The target is an ancillary SecYEG translocon subunit/cell division coordinator CpoB TPR domain-containing protein from Rhodospirillales, possibly just one domain of it: MDVADEQDLLFREIDEDLKQERLVRLWTSYGKYLIAGALAIVIGVAGTMGWQKYDLGQRQAQGDQFADAIKLIDEDKQNDAINALKSLASRGDIGFGMLARFRAAALNVENNNSDAAIKIYTELSTDTALEKIYRELAIVLGALLEIDAQKSKTKLIERANELAQSFGPWRHNAQEVQALVALRSNKIKTAISIFKDLAKASNAPPGVKARANEMLIITENN

The starting binder is a 124-residue nanobody: QVQLVESGGGLVQAGGSLRLSCAASGRTSSIKGMGWFRQAPGKEREFVAAISLSSGSTYYADSVKGRFTISRDNAKNTVYLQMNSLKPEDTAVYYCAAQDILLNYFTEESFDYWGQGTQVTVSS

In silico complex, binder last:
């Protein structure tokens, strides 16, 4: 091995030592901050993943509670189902709590407990934690129940009347409420006029149009 | 039950103004809406204006929109129709009407109580 080869090996060894020393100085000066930053990111990611796993577990448990309540309905244990849905409504998140309240109202209707169902729909209709579309749905459902119950209570019917004049998604369903109110009040020509308008409305839900056509057949044959 | 009494009708020149009043008496707590219809000679009774006693919302026939204003006195069961820029075609008997159940579909049938009417004559 000649002197030139040994010098070249020595220069390479020195050059690598100098690179190592610069990296070590960077690590000693900033390395603890970089590691702290990386740990904070890892802790932040682990925290968000832990929250997501916890939140998913709560949603699955509420879904299981809702399914258990539906199973009680299949077993013809409607009072037990109502109580289970009330418990879920009081403890559930906004989504499952809302579904449980709507289902409890429907079960009260099936059990001929119209006053309890109207109360639930009224409370849903004023609950500002719910999105407007669901509050307005409760107005429509409650108004239909007020018509069916033949009571002097008209508060949800009056609120549905305002929906019928709006541009909201329930406007045609609210117009159907107006037609049924007219029919109950023996205002047959008015009811027919509303059902005709609903049957022709290009943007009305198909179910509303179908029911309007059925009501026209009934009212025109009587 | 409910009785409706109109007042304020009369003769006026074209471009003039009149204010009609309708006072409700009897079991007025059941009334949810009030309005005005008119009937010209040889014509059917037609809707003019209505007001919700619950919300205060107002409604107008296209032929009177911008010229007529319906209002109410909350302290009394009285509704007013302010008629401005009157035309000869506004000549009619004007009837006050009331609804027990608010229906925003203003047909003659949809109103439960009727006044006897007041004559409005608009001369050329």
């Amino acid at each position: 091995m000649d002197v030139a080869d040994e010098q070249d090996l020595l220069f390479r060894e020195i050059d690598e030592d100098l690179k190592q020393e610069r990296l070590v100085r960077l690590w000693t000066s900033y390395g603890k901050y970089l590691i702290a930053g990386a740990l904070a990111i890892v802790i932040g990611v682990a925290g968000t993943m832990g929250w997501q796993k916890y939140d998913l577990g709560q949603r699955q448990a509420q879904g299981d509670q809702f399914a258990d309540a539906i199973k009680l309905i299949d077993e013809d244990k409607q009072n037990d189902a109502i109580n289970a849905l009330k418990s879920l409504a009081s403890r559930g998140d906004i989504g499952f709590g809302m579904l449980a309240r709507f289902r409890a109202a429907a079960l009260n209707v099936e059990n001929n407990n119209s006053d309890a169902a109207i109360k639930i729909y009224t409370e849903l209709s004023t609950d500002t934690a719910l999105e407007k579309i669901y509050r307005e749905l409760a107005i429509v459902l409650g108004a239909l129940l007020e018509i069916d119950a033949q009571k002097s209570k008209t508060k949800l019917i009056e609120r549905a009347n305002e929906l019928a004049q709006s541009f909201g998604p329930w406007r045609h369903n609210a117009q159907e409420v107006q037609a049924l109110v007219a029919l109950r009040s023996n205002k047959i020509k008015t009811a027919i006029s509303i059902f005709k308008d609903l049957a022709k409305a290009s943007n009305a839900p198909p179910g509303v149009k179908a029911r309007a056509n059925e009501m026209l057949i009934i009212t025109e044959n009587n | 039950q409910v009785q409706l009494v109109e007042s304020g009708g009369g003769l006026v020149q074209a471009g003039g103004s009149l204010r009609l009043s309708c006072a409700a008496s009897g079991r007025t707590s059941s009334i949810k809406g009030m309005g005005w219809f008119r009937q010209a000679p040889g014509k059917e009774r037609e809707f003019v204006a209505a007001i919700s006693l619950s919300s205060g919302s107002t409604y107008y026939a296209d032929s009177v929109k911008g010229r007529f204003t319906i209002s109410r006195d909350n302290a009394k069961n009285t509704v007013y129709l302010q008629m401005n820029s009157l035309k000869p075609e506004d000549t009619a008997v004007y009837y006050c009407a009331a609804q027990d159940i608010l229906l925003n579909y203003f047909t003659e049938e949809s109103f439960d109580y009727w006044g006897q009417g007041t004559q409005v004559t608009v001369s050329s």

The site is mostly helical and spans target residues Thr154 to Asp197. It includes acidic Glu158 and Glu162, polar Asn161, Gln165 and Gln178, nonpolar Val181, Ala182 and Ile194, and basic Lys187 and Lys189. Numbering runs sequentially along each chain, without an antibody scheme, and every residue named below 154 is the binder's. All complexes here are modelled, and their binding outcomes are predicted rather than measured.

Problem: Determine whether predicted binding rises after Leu102Tyr/Asn104Arg/Tyr105Arg.

Solution: No, it falls sharply. In the starting CDR3 loop, Leu102 rests against target Asn161 and Asn104 against Gln165, while Tyr105 lies across Thr190, Ser193 and Ile194 and hydrogen-bonds to Asp197. The mutant has no reliable pose. Two long, charged arginines may fit poorly here, but no swap is tested alone. The start remains the running best.

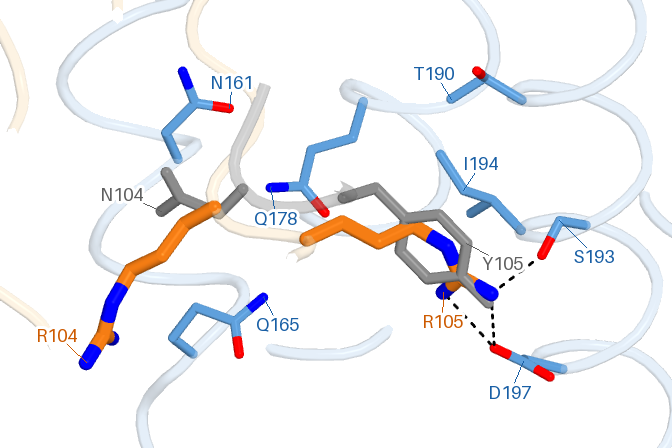
Tyr105Arg and Asn104Arg near target Gln165 and Asp197, with old side chains gray, new ones orange and target residues blue. Throughout, dashed lines are the polar contacts of just the one model drawn; the text goes by what most predictions agree on, which may be fewer bonds.

Problem: Does Leu103Pro/Asn104Lys/Glu109Tyr leave the target bound more firmly, in the model, than the running best does?

Solution: No, far less firmly. Leu103 originally nestles against target Gln178, Val181 and Ala182, and Glu109 hydrogen-bonds to the backbone of Ile188, Lys189 and Thr190. The mutant cannot be placed with confidence. Proline may distort the loop, and tyrosine probably cannot replace a carboxylate that accepts several hydrogen bonds.

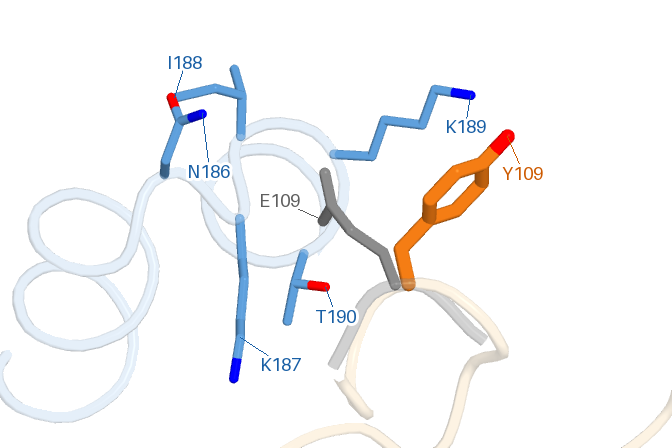
Glu109Tyr laid onto the earlier pose, beside target Ile188, Lys189 and Thr190.

Problem: In the computational model, does Tyr105Val/Thr107Arg/Ser110Tyr tighten or loosen the complex?

Solution: It loosens the complex greatly. Beforehand, Thr107 hydrogen-bonds to target Thr190, and the Ser110 backbone to Lys187. The new contacts are uncertain, but valine lacks the reach and hydroxyl that Tyr105 offers Asp197, and the other two swaps may crowd the interface.

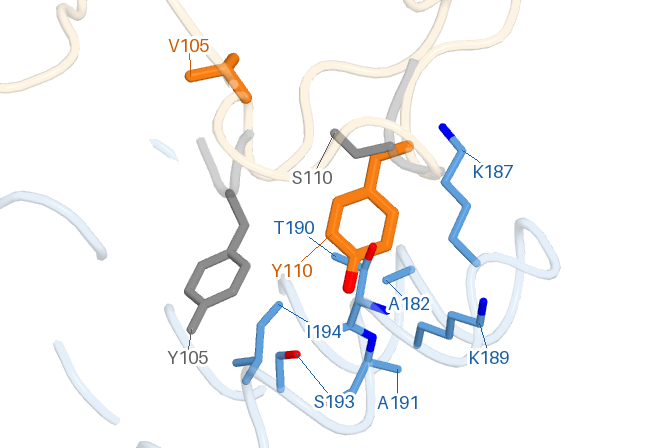
Tyr105Val and Ser110Tyr overlaid on the earlier pose, near target Lys187, Thr190 and Ile194.

Problem: Does Leu102Ile/Leu103Gln/Asp112Ser reduce predicted binding?

Solution: No, it increases it. Position 102 shifts from target Asn161 to Thr154 and Glu158, and Gln103 exchanges leucine's packing for hydrogen bonds to Gln178. Ser112 hydrogen-bonds to Lys187 in place of a salt bridge, which binder Asp100 now supplies. These gains may outweigh losses such as the bridge from binder Lys32 to Glu158. This mutant becomes the running best.

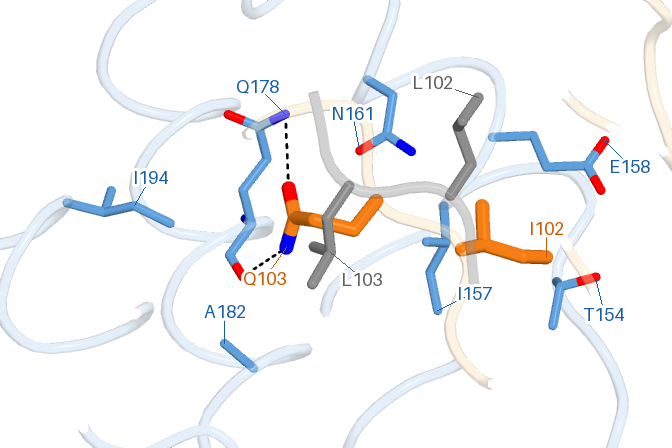
Leu103Gln and Leu102Ile with target Thr154, Glu158 and Gln178.

Problem: In your view, is Tyr59Thr/Asn104Phe expected to make the binder stick better?

Solution: No, it makes predicted binding much worse. Tyr59, in CDR2, has no lasting target contact in the running best, whereas Asn104 hydrogen-bonds to Gln165, Gln178 and the Asn161 backbone. A phenyl ring cannot make those bonds, a plausible cause, though the swaps come together and yield no dependable pose.

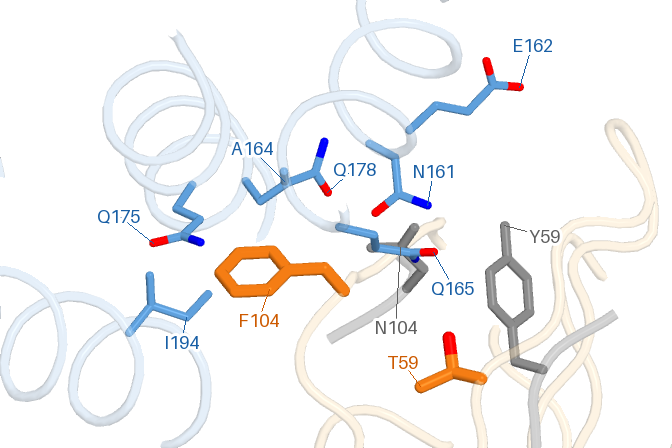
Asn104Phe and Tyr59Thr with target Asn161, Gln165 and Gln178.

Problem: Determine whether computed binding rises after Ile102Ala/Asn104Gly.

Solution: No, it falls steeply. Alanine shortens the side chain that meets target Thr154 and Glu158, while glycine removes the hydrogen-bonding amide of Asn104 and may slacken the loop. Where this mutant sits is unresolved.

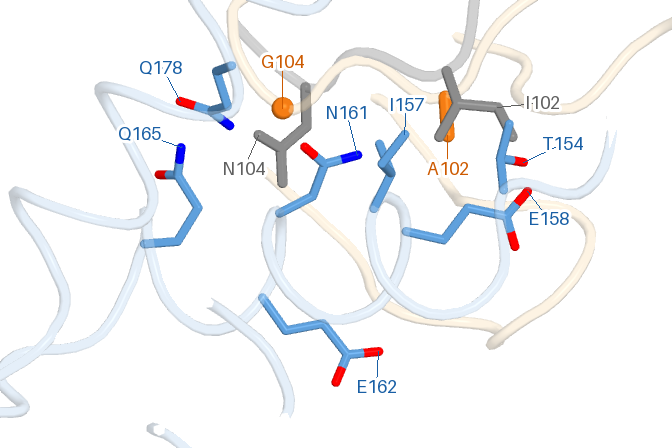
Asn104Gly and Ile102Ala with target Thr154, Glu158 and Gln165.

Problem: I'm curious whether Ile102Tyr/Gln103Leu/Ser112Asp is predicted to hold the target more firmly than the running best does.

Solution: Yes, more firmly. Where Ile102 meets target Thr154 and Glu158, Tyr102 lies against Asn161 and bonds to it through its own backbone. Leu103 trades hydrogen bonds for its original packing, and Asp112 takes back the Lys187 salt bridge. Two swaps are reversions, so this new running best differs from the start only by Leu102Tyr, which accounts for the gain over the start. That also points to the arginines as the first mutant's trouble.

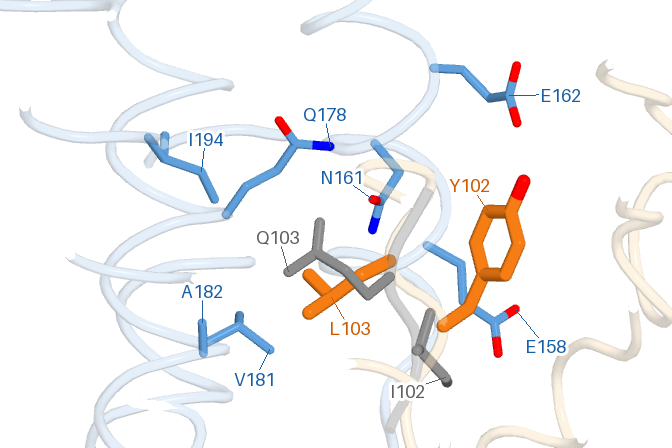
Ile102Tyr and Gln103Leu with target Asn161, Gln178, Val181 and Ala182.

Problem: In the model, does Ser52Tyr/Ser55Phe tighten or loosen the complex?

Solution: It tightens the complex. In CDR2, Ser55 only grazes target Glu162, but Phe55 lies against Glu158, Arg159 and Glu162, whose carbon stems can support a ring. Binder Ser57 gains a hydrogen bond to Glu162, Tyr59 meets Gln165, and Lys32 bridges to Glu158 again. Position 52 makes no consistent contact before or after, so Phe55 is the likelier contributor. Both swaps enter the running best.

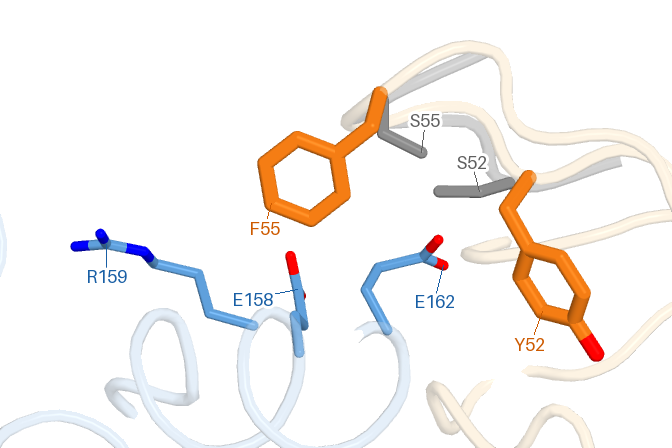
Ser55Phe and Ser52Tyr with target Glu158, Arg159 and Glu162.

Problem: Does Ser54Arg/Tyr102Glu/Tyr105Arg reduce modelled binding?

Solution: Yes, it reduces it greatly. Arg54 and Arg105 turn hydrogen bonds with target Glu158 and Asp197, respectively, into salt bridges. However, Tyr102 by now lies against Glu158, Asn161 and Glu162 and hydrogen-bonds to Glu162, whereas Glu102 keeps only the backbone bond to Asn161. Phe55 also loses packing. The new bridges apparently cannot repay lost aromatic contact and an acid placed among acids.

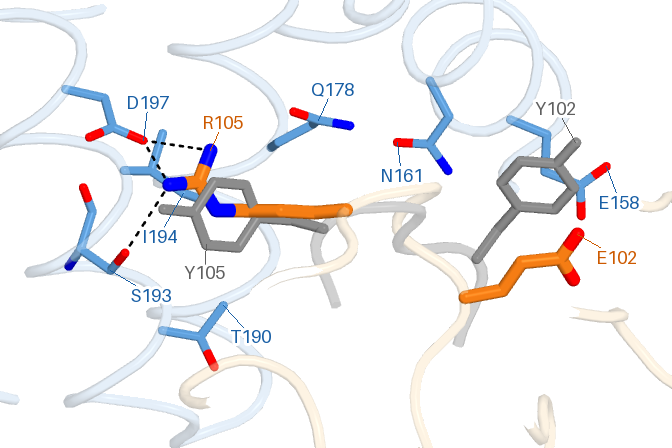
Tyr105Arg and Tyr102Glu with target Glu158, Asn161 and Asp197.

Problem: Would you expect Ser54Thr/Tyr102Arg/Leu103Phe to make the binder stick better?

Solution: No, predicted binding is far worse. The swaps alter the serine bonded to target Glu158, remove the Tyr102 ring and enlarge the side chain beside Gln178 and Ala182. Lost packing and crowding are possible, but there is no trustworthy pose to confirm either.

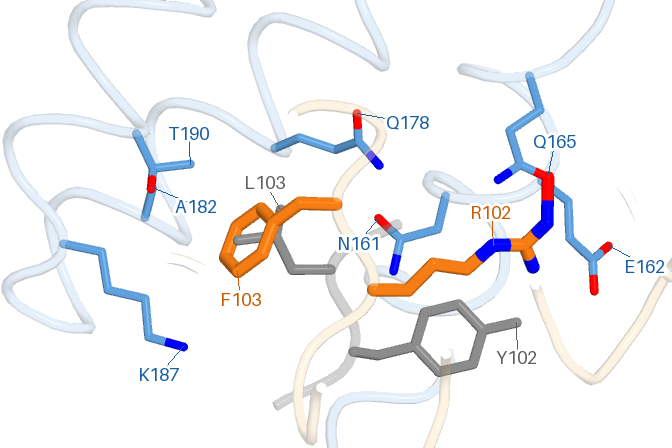
Leu103Phe and Tyr102Arg with target Asn161, Gln178 and Ala182.

Problem: Determine whether predicted binding rises after Phe55Ser/Tyr102Phe.

Solution: No, it falls a long way. Ser55 loses the ring's contacts with target Glu158, Arg159 and Glu162. Phe102, lacking a hydroxyl, keeps only its backbone bond to Asn161, and binder Ser54, Ser57 and Tyr59 lose their bonds to the glutamates. Tyr52 remains, so it cannot sustain the gain without help from Phe55, the Tyr102 hydroxyl or both.

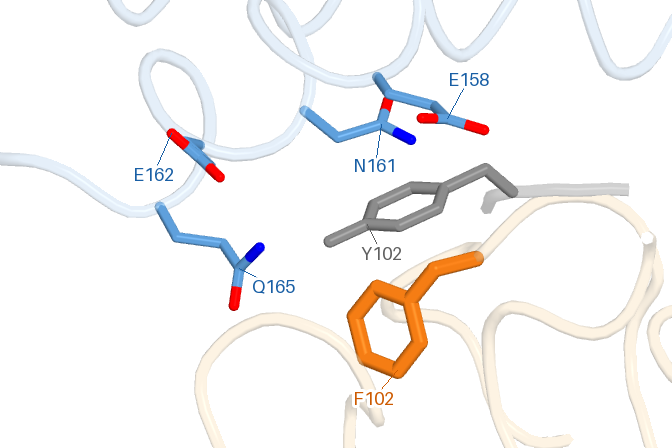
Tyr102Phe with target Glu158, Asn161 and Glu162.

Problem: I would appreciate your insight: does Ile101Ala/Tyr105Arg/Asp112Tyr leave the modelled target bound more firmly than the running best does?

Solution: No, much less firmly. In the running best, Ile101 leans on target Lys187 while Asp112 pairs with its charge. The swaps probably weaken that hold and also take the ring off Ile194, though no convincing pose emerges.

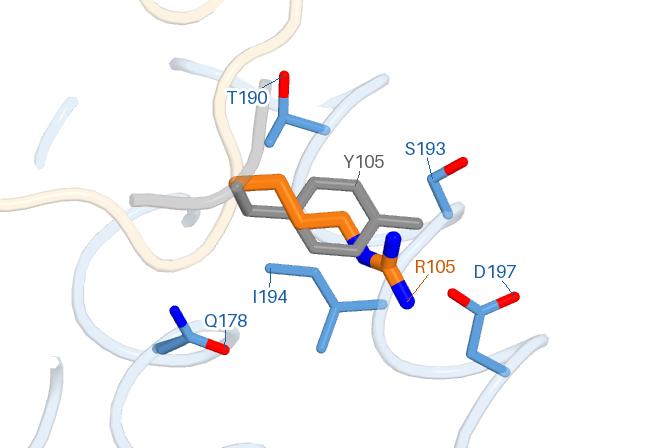
Tyr105Arg laid onto the earlier pose, beside target Thr190, Ile194 and Asp197.

Problem: Does Ser54Leu/Ile101Met tighten or loosen the computed complex?

Solution: It loosens it substantially. Leu54 only brushes target Glu158, losing serine's hydrogen bond, and position 101 moves from Lys187 to Val181. Phe55 and Ser57 also lose contact with Glu162, suggesting that CDR2 seats less well.

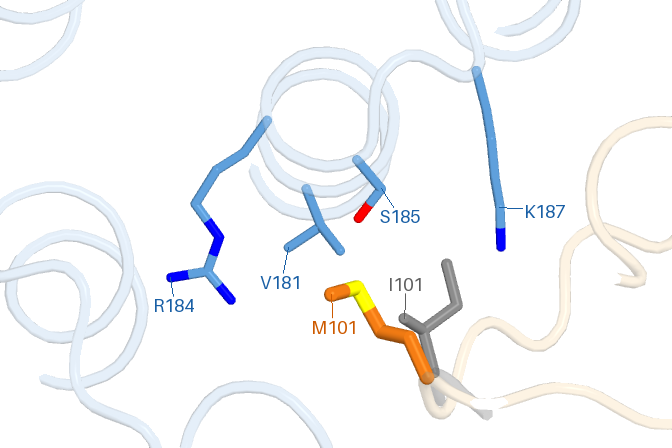
Ile101Met with target Val181 and Lys187.

Problem: Does Ser57Tyr/Tyr59Met reduce predicted binding?

Solution: Yes, by a wide margin. Both original hydroxyls hydrogen-bond to target Glu162. Tyr57 instead rests on Gln165, Met59 finds no stable partner, and Ser54 and Phe55 lose hold of Glu158. The placement of a hydroxyl seems to matter as well as its presence.

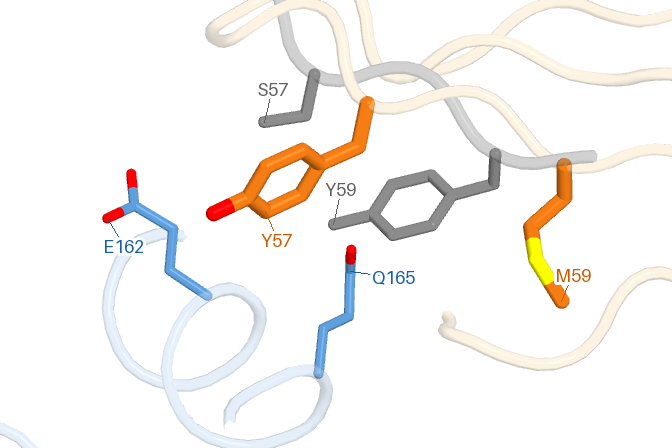
Ser57Tyr and Tyr59Met with target Glu162 and Gln165.

The overall best carries Ser52Tyr/Ser55Phe/Leu102Tyr and is predicted to bind far better than the start, with a confidently modelled interface: QVQLVESGGGLVQAGGSLRLSCAASGRTSSIKGMGWFRQAPGKEREFVAAIYLSFGSTYYADSVKGRFTISRDNAKNTVYLQMNSLKPEDTAVYYCAAQDIYLNYFTEESFDYWGQGTQVTVSS

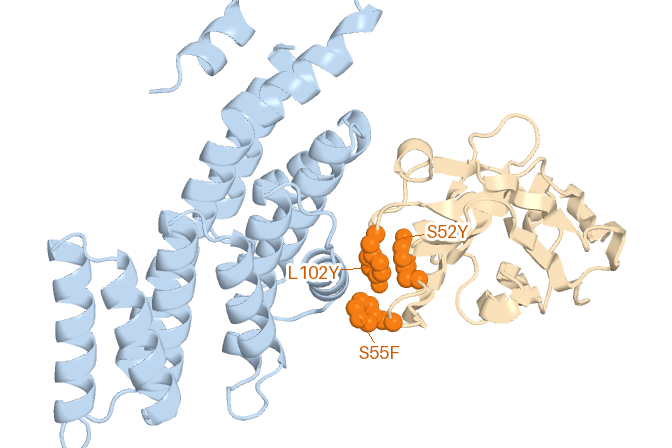
The final complex, with the target pale blue, the binder pale orange and side chains that differ from the start as orange spheres.

Against the target's acidic Glu158 and Glu162, the predictions favor rings and well-placed hydroxyls: Phe55 and Tyr102 for packing, with Ser54, Ser57, Tyr59 and Tyr102 for hydrogen bonds. Further along CDR3, they favor leucine at 103 beside Ala182 (glutamine also appears in an improved mutant), a small amide at 104 among Asn161, Gln165 and Gln178, and tyrosine at 105 across Ile194 and Asp197. They also favor keeping Glu109 against the target backbone at 188 to 190, and Ile101 and Asp112 around Lys187.

Mutants that introduce arginine, replace Asn104 or Tyr105, or disturb the bonded CDR2 hydroxyls all fare poorly in the models. Each carries several swaps, so these are changes to be wary of, with their separate effects untested.